Fitting a nanobody to a DUF2384 domain

An exposed aromatic ring ringed by charged side chains poses a chemical problem for a binder, which must cover an oily surface without stranding the charges that water was stabilizing. The DUF2384 domain-containing protein from Methylophaga offers such a site, with phenylalanines set among lysines and glutamates on its helices and a connecting loop.

The target sequence, possibly one domain of the protein: MSNPKIQQLQEDESYIKISQKYPHIAKKLIIFWGSEFCEPYLDSLFTETRSGTRRGFPPEDMQALLNIRLLHEELYELERKQDIWTYPH

The starting nanobody: QVQLVETGGGSVQAGDSLTLSCAASERISSFDIMGWYRQVPGKEREPVAALHPQDDVTNYADSVEGRFTISRDNAKNTMYLRMSSLKPEDTAVYYCAATRSSGYYGRFEYWGQGTQVTVSS

Modelled complex:
């Protein structure tokens, strides 16, 4: 049915809060979750104007986004350590 | 077996535009994510842009957002990367990649052989 990494994200309390308030962010998180494109997206949410996007999340929403980033970093680090890359970088 | 073939690379001057193409041996709509990576010799390959073919949701690296546009043409089974306002630091080998699974581990399954883009100041 669903990717186990996606299921974990969908059950995460911080993700649920973000999905209720920011559906566009939640959609991108689901689509790119676990990929090398997710980190750049998450980084852009914390950066104030470098990508031309205004960032002004309330503190509780910023904390939820940080929790989601930490969840992704944990999964990504496990993948790198367990995975033997057989493809060109 | 899925094959991806990049074309359109070349040498240009800073400020110029260039469009890369990635021809796929199967329908673009069959992939969950398609994207572009780039690699400078001696460095790790880095993500540039990605596309979710089902609804055209895109994502870009901060370094290219606003300058690069990823797109696709289903009739031609081709994905594109339109690069504008090119800078010398965009010089790299560009690879297209695709996966039918967002990846239990986030890895792209299929890769092209790459096309060189060189931007002179």
């Amino acid at each position: 049915m669903s990717n186990p990494k996606i299921q974990q994200l969908q059950e995460d309390e911080s993700y649920i809060k973000i999905s209720q308030k920011y559906p566009h962010i939640a959609k991108k998180l689901i689509i790119f979750w676990g990929s090398e494109f997710c980190e750049p997206y998450l980084d852009s949410l914390f950066t104030e104007t470098r990508s031309g996007t205004r960032r002004g999340f309330p503190p509780e929403d910023m904390q939820a986004l940080l929790n989601i980033r930490l969840l992704h970093e944990e999964l990504y680090e496990l993948e790198r350590k367990q995975d033997i890359w057989t493809y060109p970088h | 077996q899925v094959q991806l073939v990049e074309t359109g690379g070349g040498s240009v001057q800073a400020g110029d535009s260039l469009t890369l193409s990635c021809a796929a041996s199967e329908r673009i709509s069959s992939f969950d994510i398609m994207g572009w990576y780039r690699q400078v010799p001696g460095k790790e390959r880095e993500p540039v842009a990605a596309l979710h073919p089902q609804d055209d949701v895109t994502n870009y690296a901060d370094s290219v957002e606003g300058r690069f546009t990823i797109s696709r043409d289903n009739a031609k089974n081709t994905m594109y990367l339109r690069m504008s306002s090119l800078k010398p630091e965009d010089t790299a080998v560009y690879y297209c990649a695709a996966t039918r699974s967002s990846g239990y581990y986030g890895r792209f399954e299929y890769w092209g052989q790459g096309t060189q883009v060189t931007v002179s100041s």

A structure prediction model supplied every structure and binding outcome here, and none was measured. Numbering runs sequentially along each chain and follows no antibody scheme. Each step edited the nanobody and was compared with the reference, the best design up to that point.

The first step changed isoleucine 33 to valine and tyrosine 104 to leucine. Ile33, in the binding loop CDR1, rested on the target's Phe32, and Tyr104, in CDR3, on its Pro4. Predicted binding was reduced, and the variant had no reliable placement. Both edits shrank a contacting side chain, so lost packing could explain this.

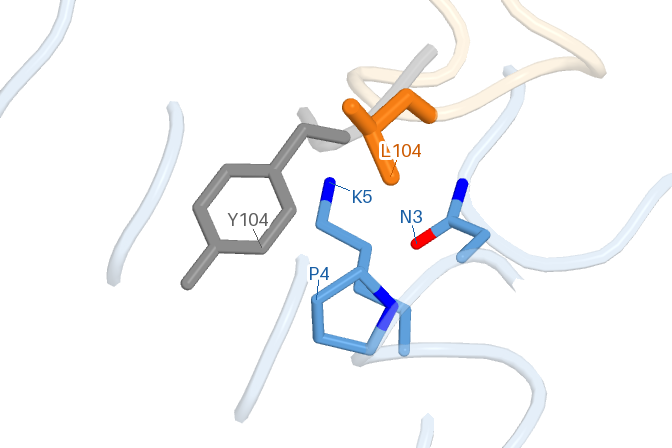
Tyrosine 104 to leucine, overlaid on the earlier pose, with the old side chain gray, the new one orange and the target's Asn3, Pro4 and Lys5 blue. Only one of the repeated predictions is pictured each time, with dashes for its possible hydrogen bonds; a bond that most other predictions lack is treated as absent in the text.

Next came phenylalanine 108 to isoleucine, replacing a CDR3 ring that lay against the target's Phe37. This reduced predicted binding and left the pose uncertain. A shorter, branched side chain probably could not reproduce the broad contact between rings.

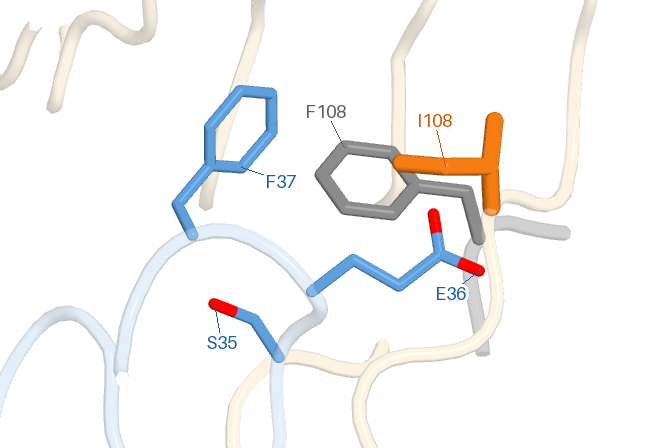
Phenylalanine 108 to isoleucine, beside the target's Ser35, Glu36 and Phe37.

In CDR2, the edit was asparagine 59 to leucine. Asn59 touched the target's Phe32 and hydrogen-bonded to the backbone of its Phe37. Predicted binding improved, and this became the reference. Leu59 nestled against the target's Lys28, Phe32, Phe37 and Tyr41, while the binder's Tyr105 gained contact with the target's Trp85. Among those rings, hydrophobic packing was apparently worth more than the lost hydrogen bond.

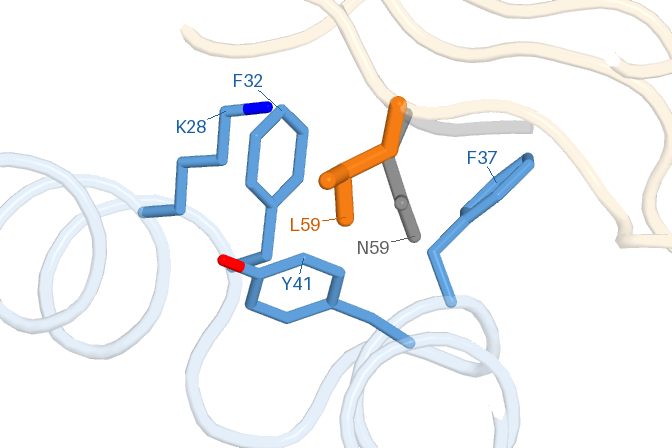
Asparagine 59 to leucine, among the target's Lys28, Phe32, Phe37 and Tyr41.

Valine 57 to tryptophan was then paired with glutamate 109 to leucine. Val57, in CDR2, lay along the target's Lys27, Lys28 and Ile31, and Glu109, in CDR3, met its Pro88. The pair reduced predicted binding, with no dependable pose. Tryptophan may have crowded the helix, though either edit could have been responsible.

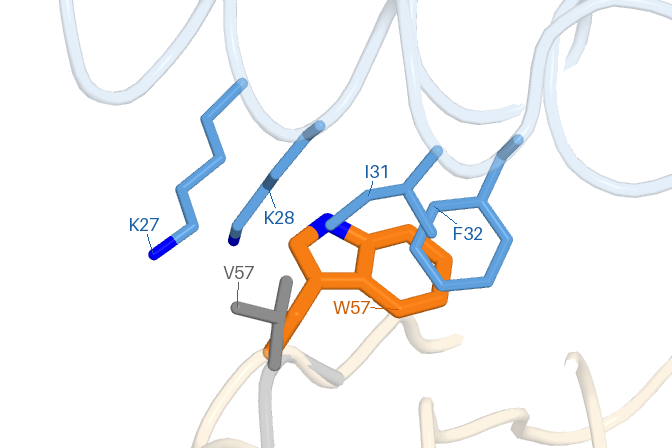
Valine 57 to tryptophan, overlaid on the earlier pose near the target's Lys27, Lys28, Ile31 and Phe32.

The following step combined alanine 50 to asparagine with tyrosine 105 to phenylalanine. Ala50, in CDR2, sat against the target's Phe32 and Phe37. Tyr105 touched its Gly34, His72, Tyr76 and Trp85, with a backbone hydrogen bond to that tryptophan. Predicted binding was sharply reduced, and no convincing complex emerged. A polar amide pressed against aromatic rings was a plausible cause, but the missing hydroxyl was not tested separately.

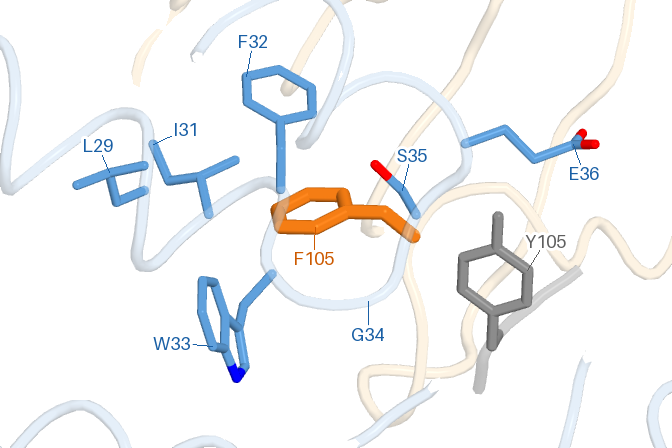
Tyrosine 105 to phenylalanine, overlaid on the earlier pose near the target's Phe32, Trp33, Gly34 and Ser35.

Leucine 59 to arginine came with glycine 103 to tyrosine. Leu59 occupied the aromatic patch, while Gly103, in CDR3, made a backbone hydrogen bond to the target's Asn3. The result was a large reduction in predicted binding and an unresolved pose. Arginine would have brought positive charge into oily surroundings beside the target's Lys28, although tyrosine might also have disturbed CDR3.

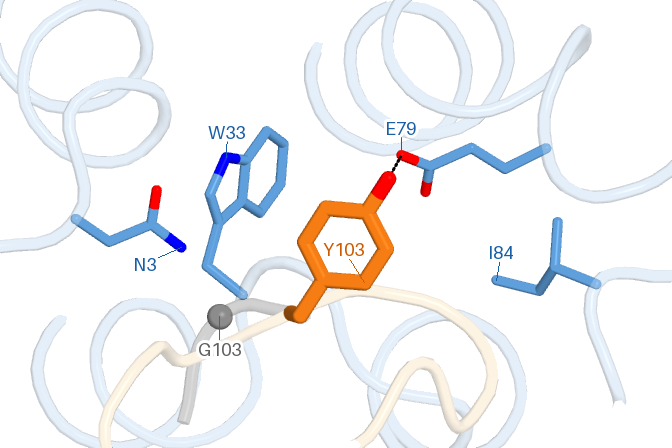
Glycine 103 to tyrosine, with the target's Asn3, Trp33, Glu79 and Ile84.

Valine 57 to arginine revisited the contact with the target's Lys27, Lys28 and Ile31. Predicted binding was greatly reduced, and the model could not settle on a placement. Repulsion from the lysines seemed likely, and excess bulk would fit both this result and the tryptophan variant.

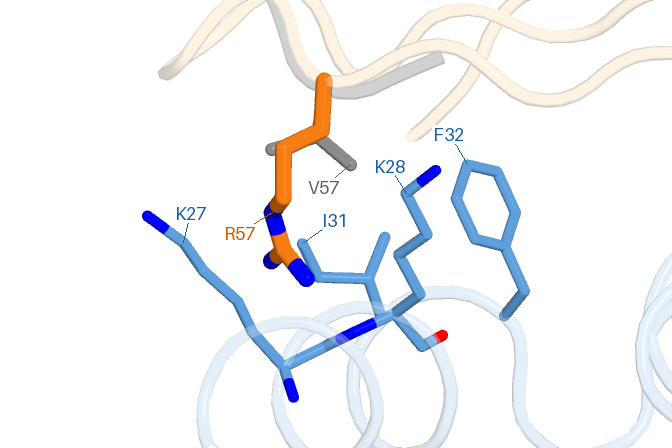
Valine 57 to arginine, overlaid on the earlier pose beside the target's Lys27, Lys28 and Ile31.

Another step changed aspartate 55 to tyrosine and glycine 103 to serine. Asp55, in CDR2, formed a salt bridge with the target's Lys27, and Gly103 still bonded to its Asn3. Together they reduced predicted binding heavily, leaving no trustworthy pose. Tyrosine could not supply the charge for that bridge, a likely cost, though serine's share was unknown.

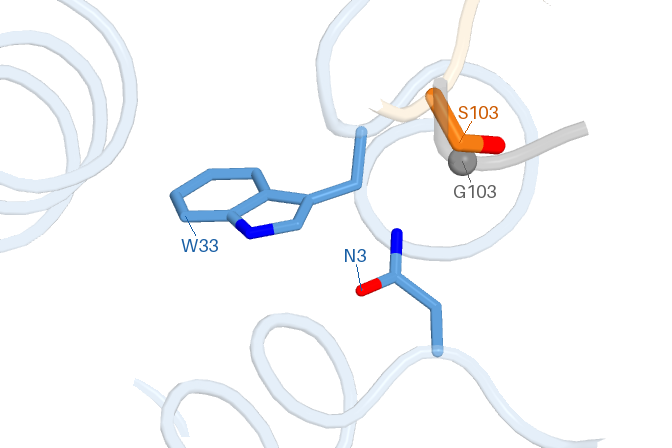
Glycine 103 to serine, near the target's Asn3 and Trp33.

Tyrosine 104 to glutamate and tyrosine 105 to aspartate followed. Tyr104 by now only grazed the target's Gly34 and Trp85, whereas Tyr105 held its contacts with Gly34, His72, Tyr76 and Trp85. Predicted binding was improved, and both edits joined the reference. Glu104 made a backbone hydrogen bond with the target's Lys5, Asp105 brushed its Tyr76, and the binder's Gly103 gained a backbone hydrogen bond to that tyrosine. New polar contacts may have outweighed the lost packing, but neither edit could be credited alone.

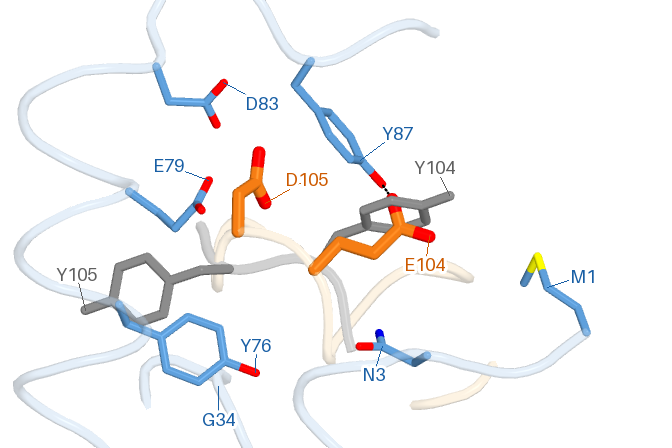
Tyrosine 104 to glutamate and tyrosine 105 to aspartate, with target residues including Asn3, Gly34, Tyr76 and Glu79.

Alanine 50 to phenylalanine replaced the methyl group facing the target's Phe32 and Phe37. A steep reduction in predicted binding followed, with the pose in doubt. Taken with the asparagine variant, this suggested a space too tight for larger side chains, whatever their polarity.

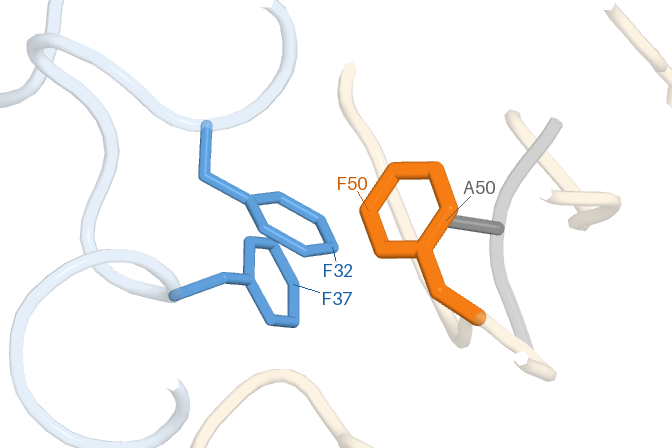
Alanine 50 to phenylalanine, against the target's Phe32 and Phe37.

Leucine 59 to tyrosine altered the contact with the target's Lys28, Phe32, Phe37 and Tyr41. Predicted binding was strongly reduced, and no reliable arrangement was found. Like arginine, tyrosine is longer than leucine and has a polar tip, so it may have overfilled the patch.

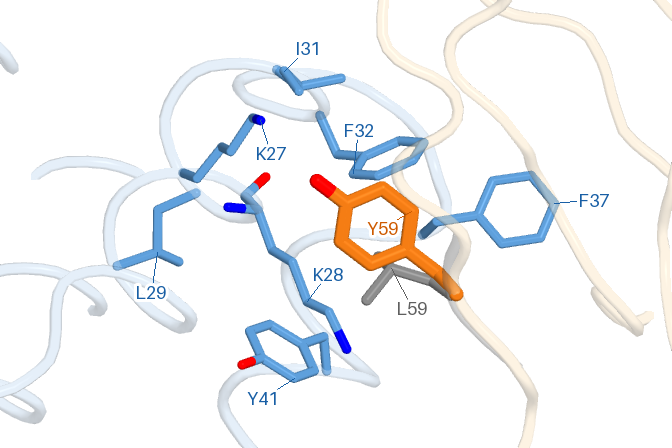
Leucine 59 to tyrosine, overlaid on the earlier pose near the target's Lys28, Phe32, Phe37 and Tyr41.

Then came isoleucine 33 to tryptophan, at the CDR1 contact with the target's Phe32. It reduced predicted binding by a wide margin and left the placement unclear. The double ring probably needed more room than was available.

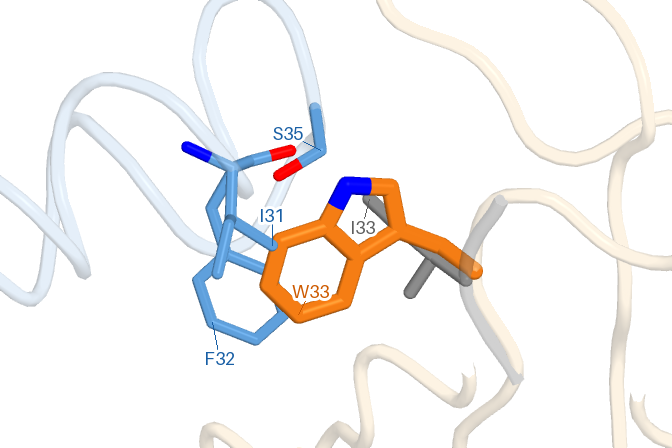
Isoleucine 33 to tryptophan, overlaid on the earlier pose beside the target's Ile31, Phe32 and Ser35.

Arginine 107 to lysine edited a CDR3 residue that had started in a salt bridge with the target's Asp83 but now only skimmed it. Predicted binding was essentially unchanged, so the reference stayed. Lys107 found no lasting partner, while the binder's Gly103 gained a hydrogen bond with the target's Trp33, backbone to backbone. The arginine had apparently been contributing little.

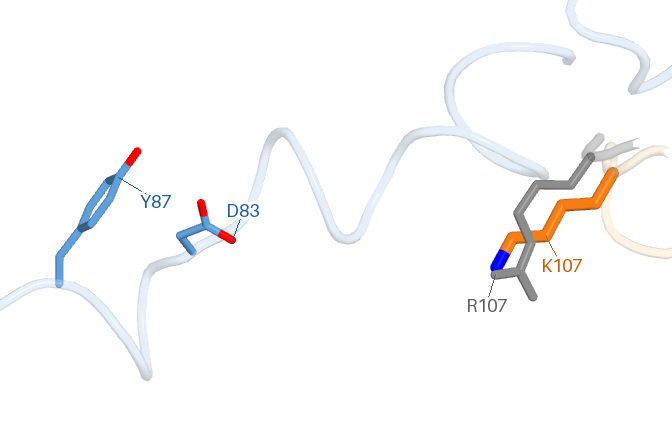
Arginine 107 to lysine, near the target's Asp83 and Tyr87.

The next step joined isoleucine 33 to leucine with serine 102 to valine. Ile33 rested on the target's Phe32, and Ser102, in CDR3, lightly touched its Ile31. The pair improved predicted binding and was carried forward. Leu33 kept the Phe32 contact, Val102 leaned on the target's Ser35, and the binder's Gly106 gained a hydrogen bond linking its backbone to that of the target's Glu36. Meanwhile, the binder's Gly103 lost its bonds to Asn3 and Tyr76, and its Glu104 came near the target's like-charged Glu79. A closer fit along the target's loop may have outweighed these costs, though the edits were never separated.

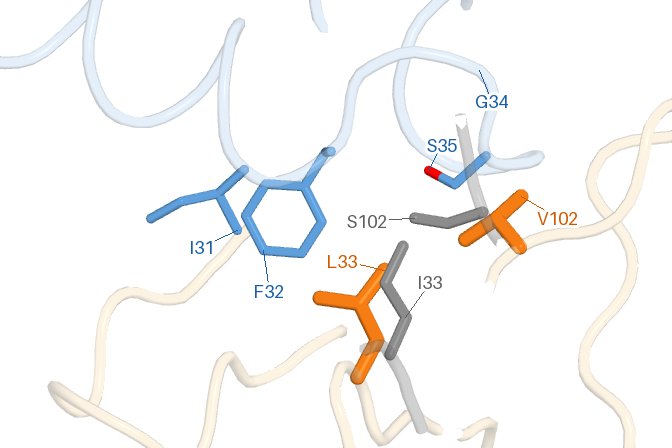
Isoleucine 33 to leucine and serine 102 to valine, with the target's Ile31, Phe32, Gly34 and Ser35.

Aspartate 105 to leucine was tried with phenylalanine 108 to tyrosine. Asp105 made glancing contact with the target's Glu36 and Arg80, and Phe108 lay on its Phe37. Predicted binding was greatly reduced. The pose shifted, leaving Leu105 just brushing the target's Glu79 and Tyr108 only grazing Phe37. The binder's Gly106 lost its bond to Glu36, although its Gly103 regained Asn3 and Tyr76, its Arg45 met Tyr87, and the repulsion at Glu104 disappeared. Weaker ring packing would fit the earlier isoleucine result, but either edit might have driven the shift.

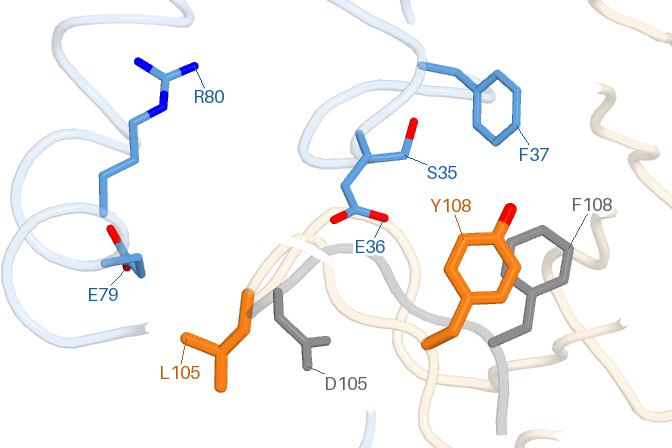
Aspartate 105 to leucine and phenylalanine 108 to tyrosine, near the target's Glu36, Phe37, Glu79 and Arg80.

Glycine 103 to arginine changed a residue now in only faint contact with the target's Gly34. Predicted binding remained about the same, and the edit was not kept. Arg103 touched Gly34 just as faintly, suggesting that this pose left room for a long side chain but offered it no partner.

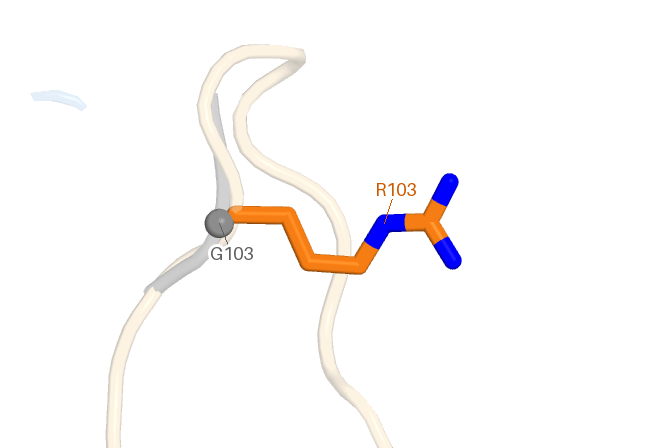
Glycine 103 to arginine, with no target residue close enough to be drawn.

The best design overall carried Leu33, Leu59, Val102, Glu104 and Asp105. Its predicted binding was greatly improved over the start, with moderate confidence in the modelled interface.

Its sequence: QVQLVETGGGSVQAGDSLTLSCAASERISSFDLMGWYRQVPGKEREPVAALHPQDDVTLYADSVEGRFTISRDNAKNTMYLRMSSLKPEDTAVYYCAATRSVGEDGRFEYWGQGTQVTVSS

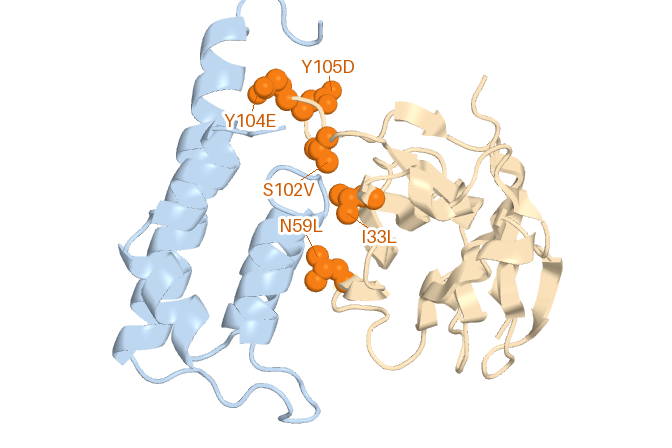
The final complex, with the target pale blue, the binder pale orange and side chains that differ from the start as orange spheres.

The predictions favored a closely fitted hydrophobic cover for the target's Phe32 and Phe37. On the binder, that meant leucine or isoleucine at 33, a tiny alanine at 50, leucine at 59 and phenylalanine at 108, with compact Val57 on the neighboring helix. The binder's unedited Tyr37, Pro47 and His52 added packing.

Around that core, the favored design paired its Asp55 with the target's Lys27 and its Glu104 with Lys5 in salt bridges. Its Val102 lay on the target's Ser35, and hydrogen bonds ran from its Tyr37 and Gly106 to Glu36 and from Thr58 to Lys28. Binder positions 103 and 107 each tolerated a substitution at the margin. The predictions argued against bulky rings at 33, 50 and 59, positive charge facing the target's Lys27 and Lys28, and replacing the binder's Phe108.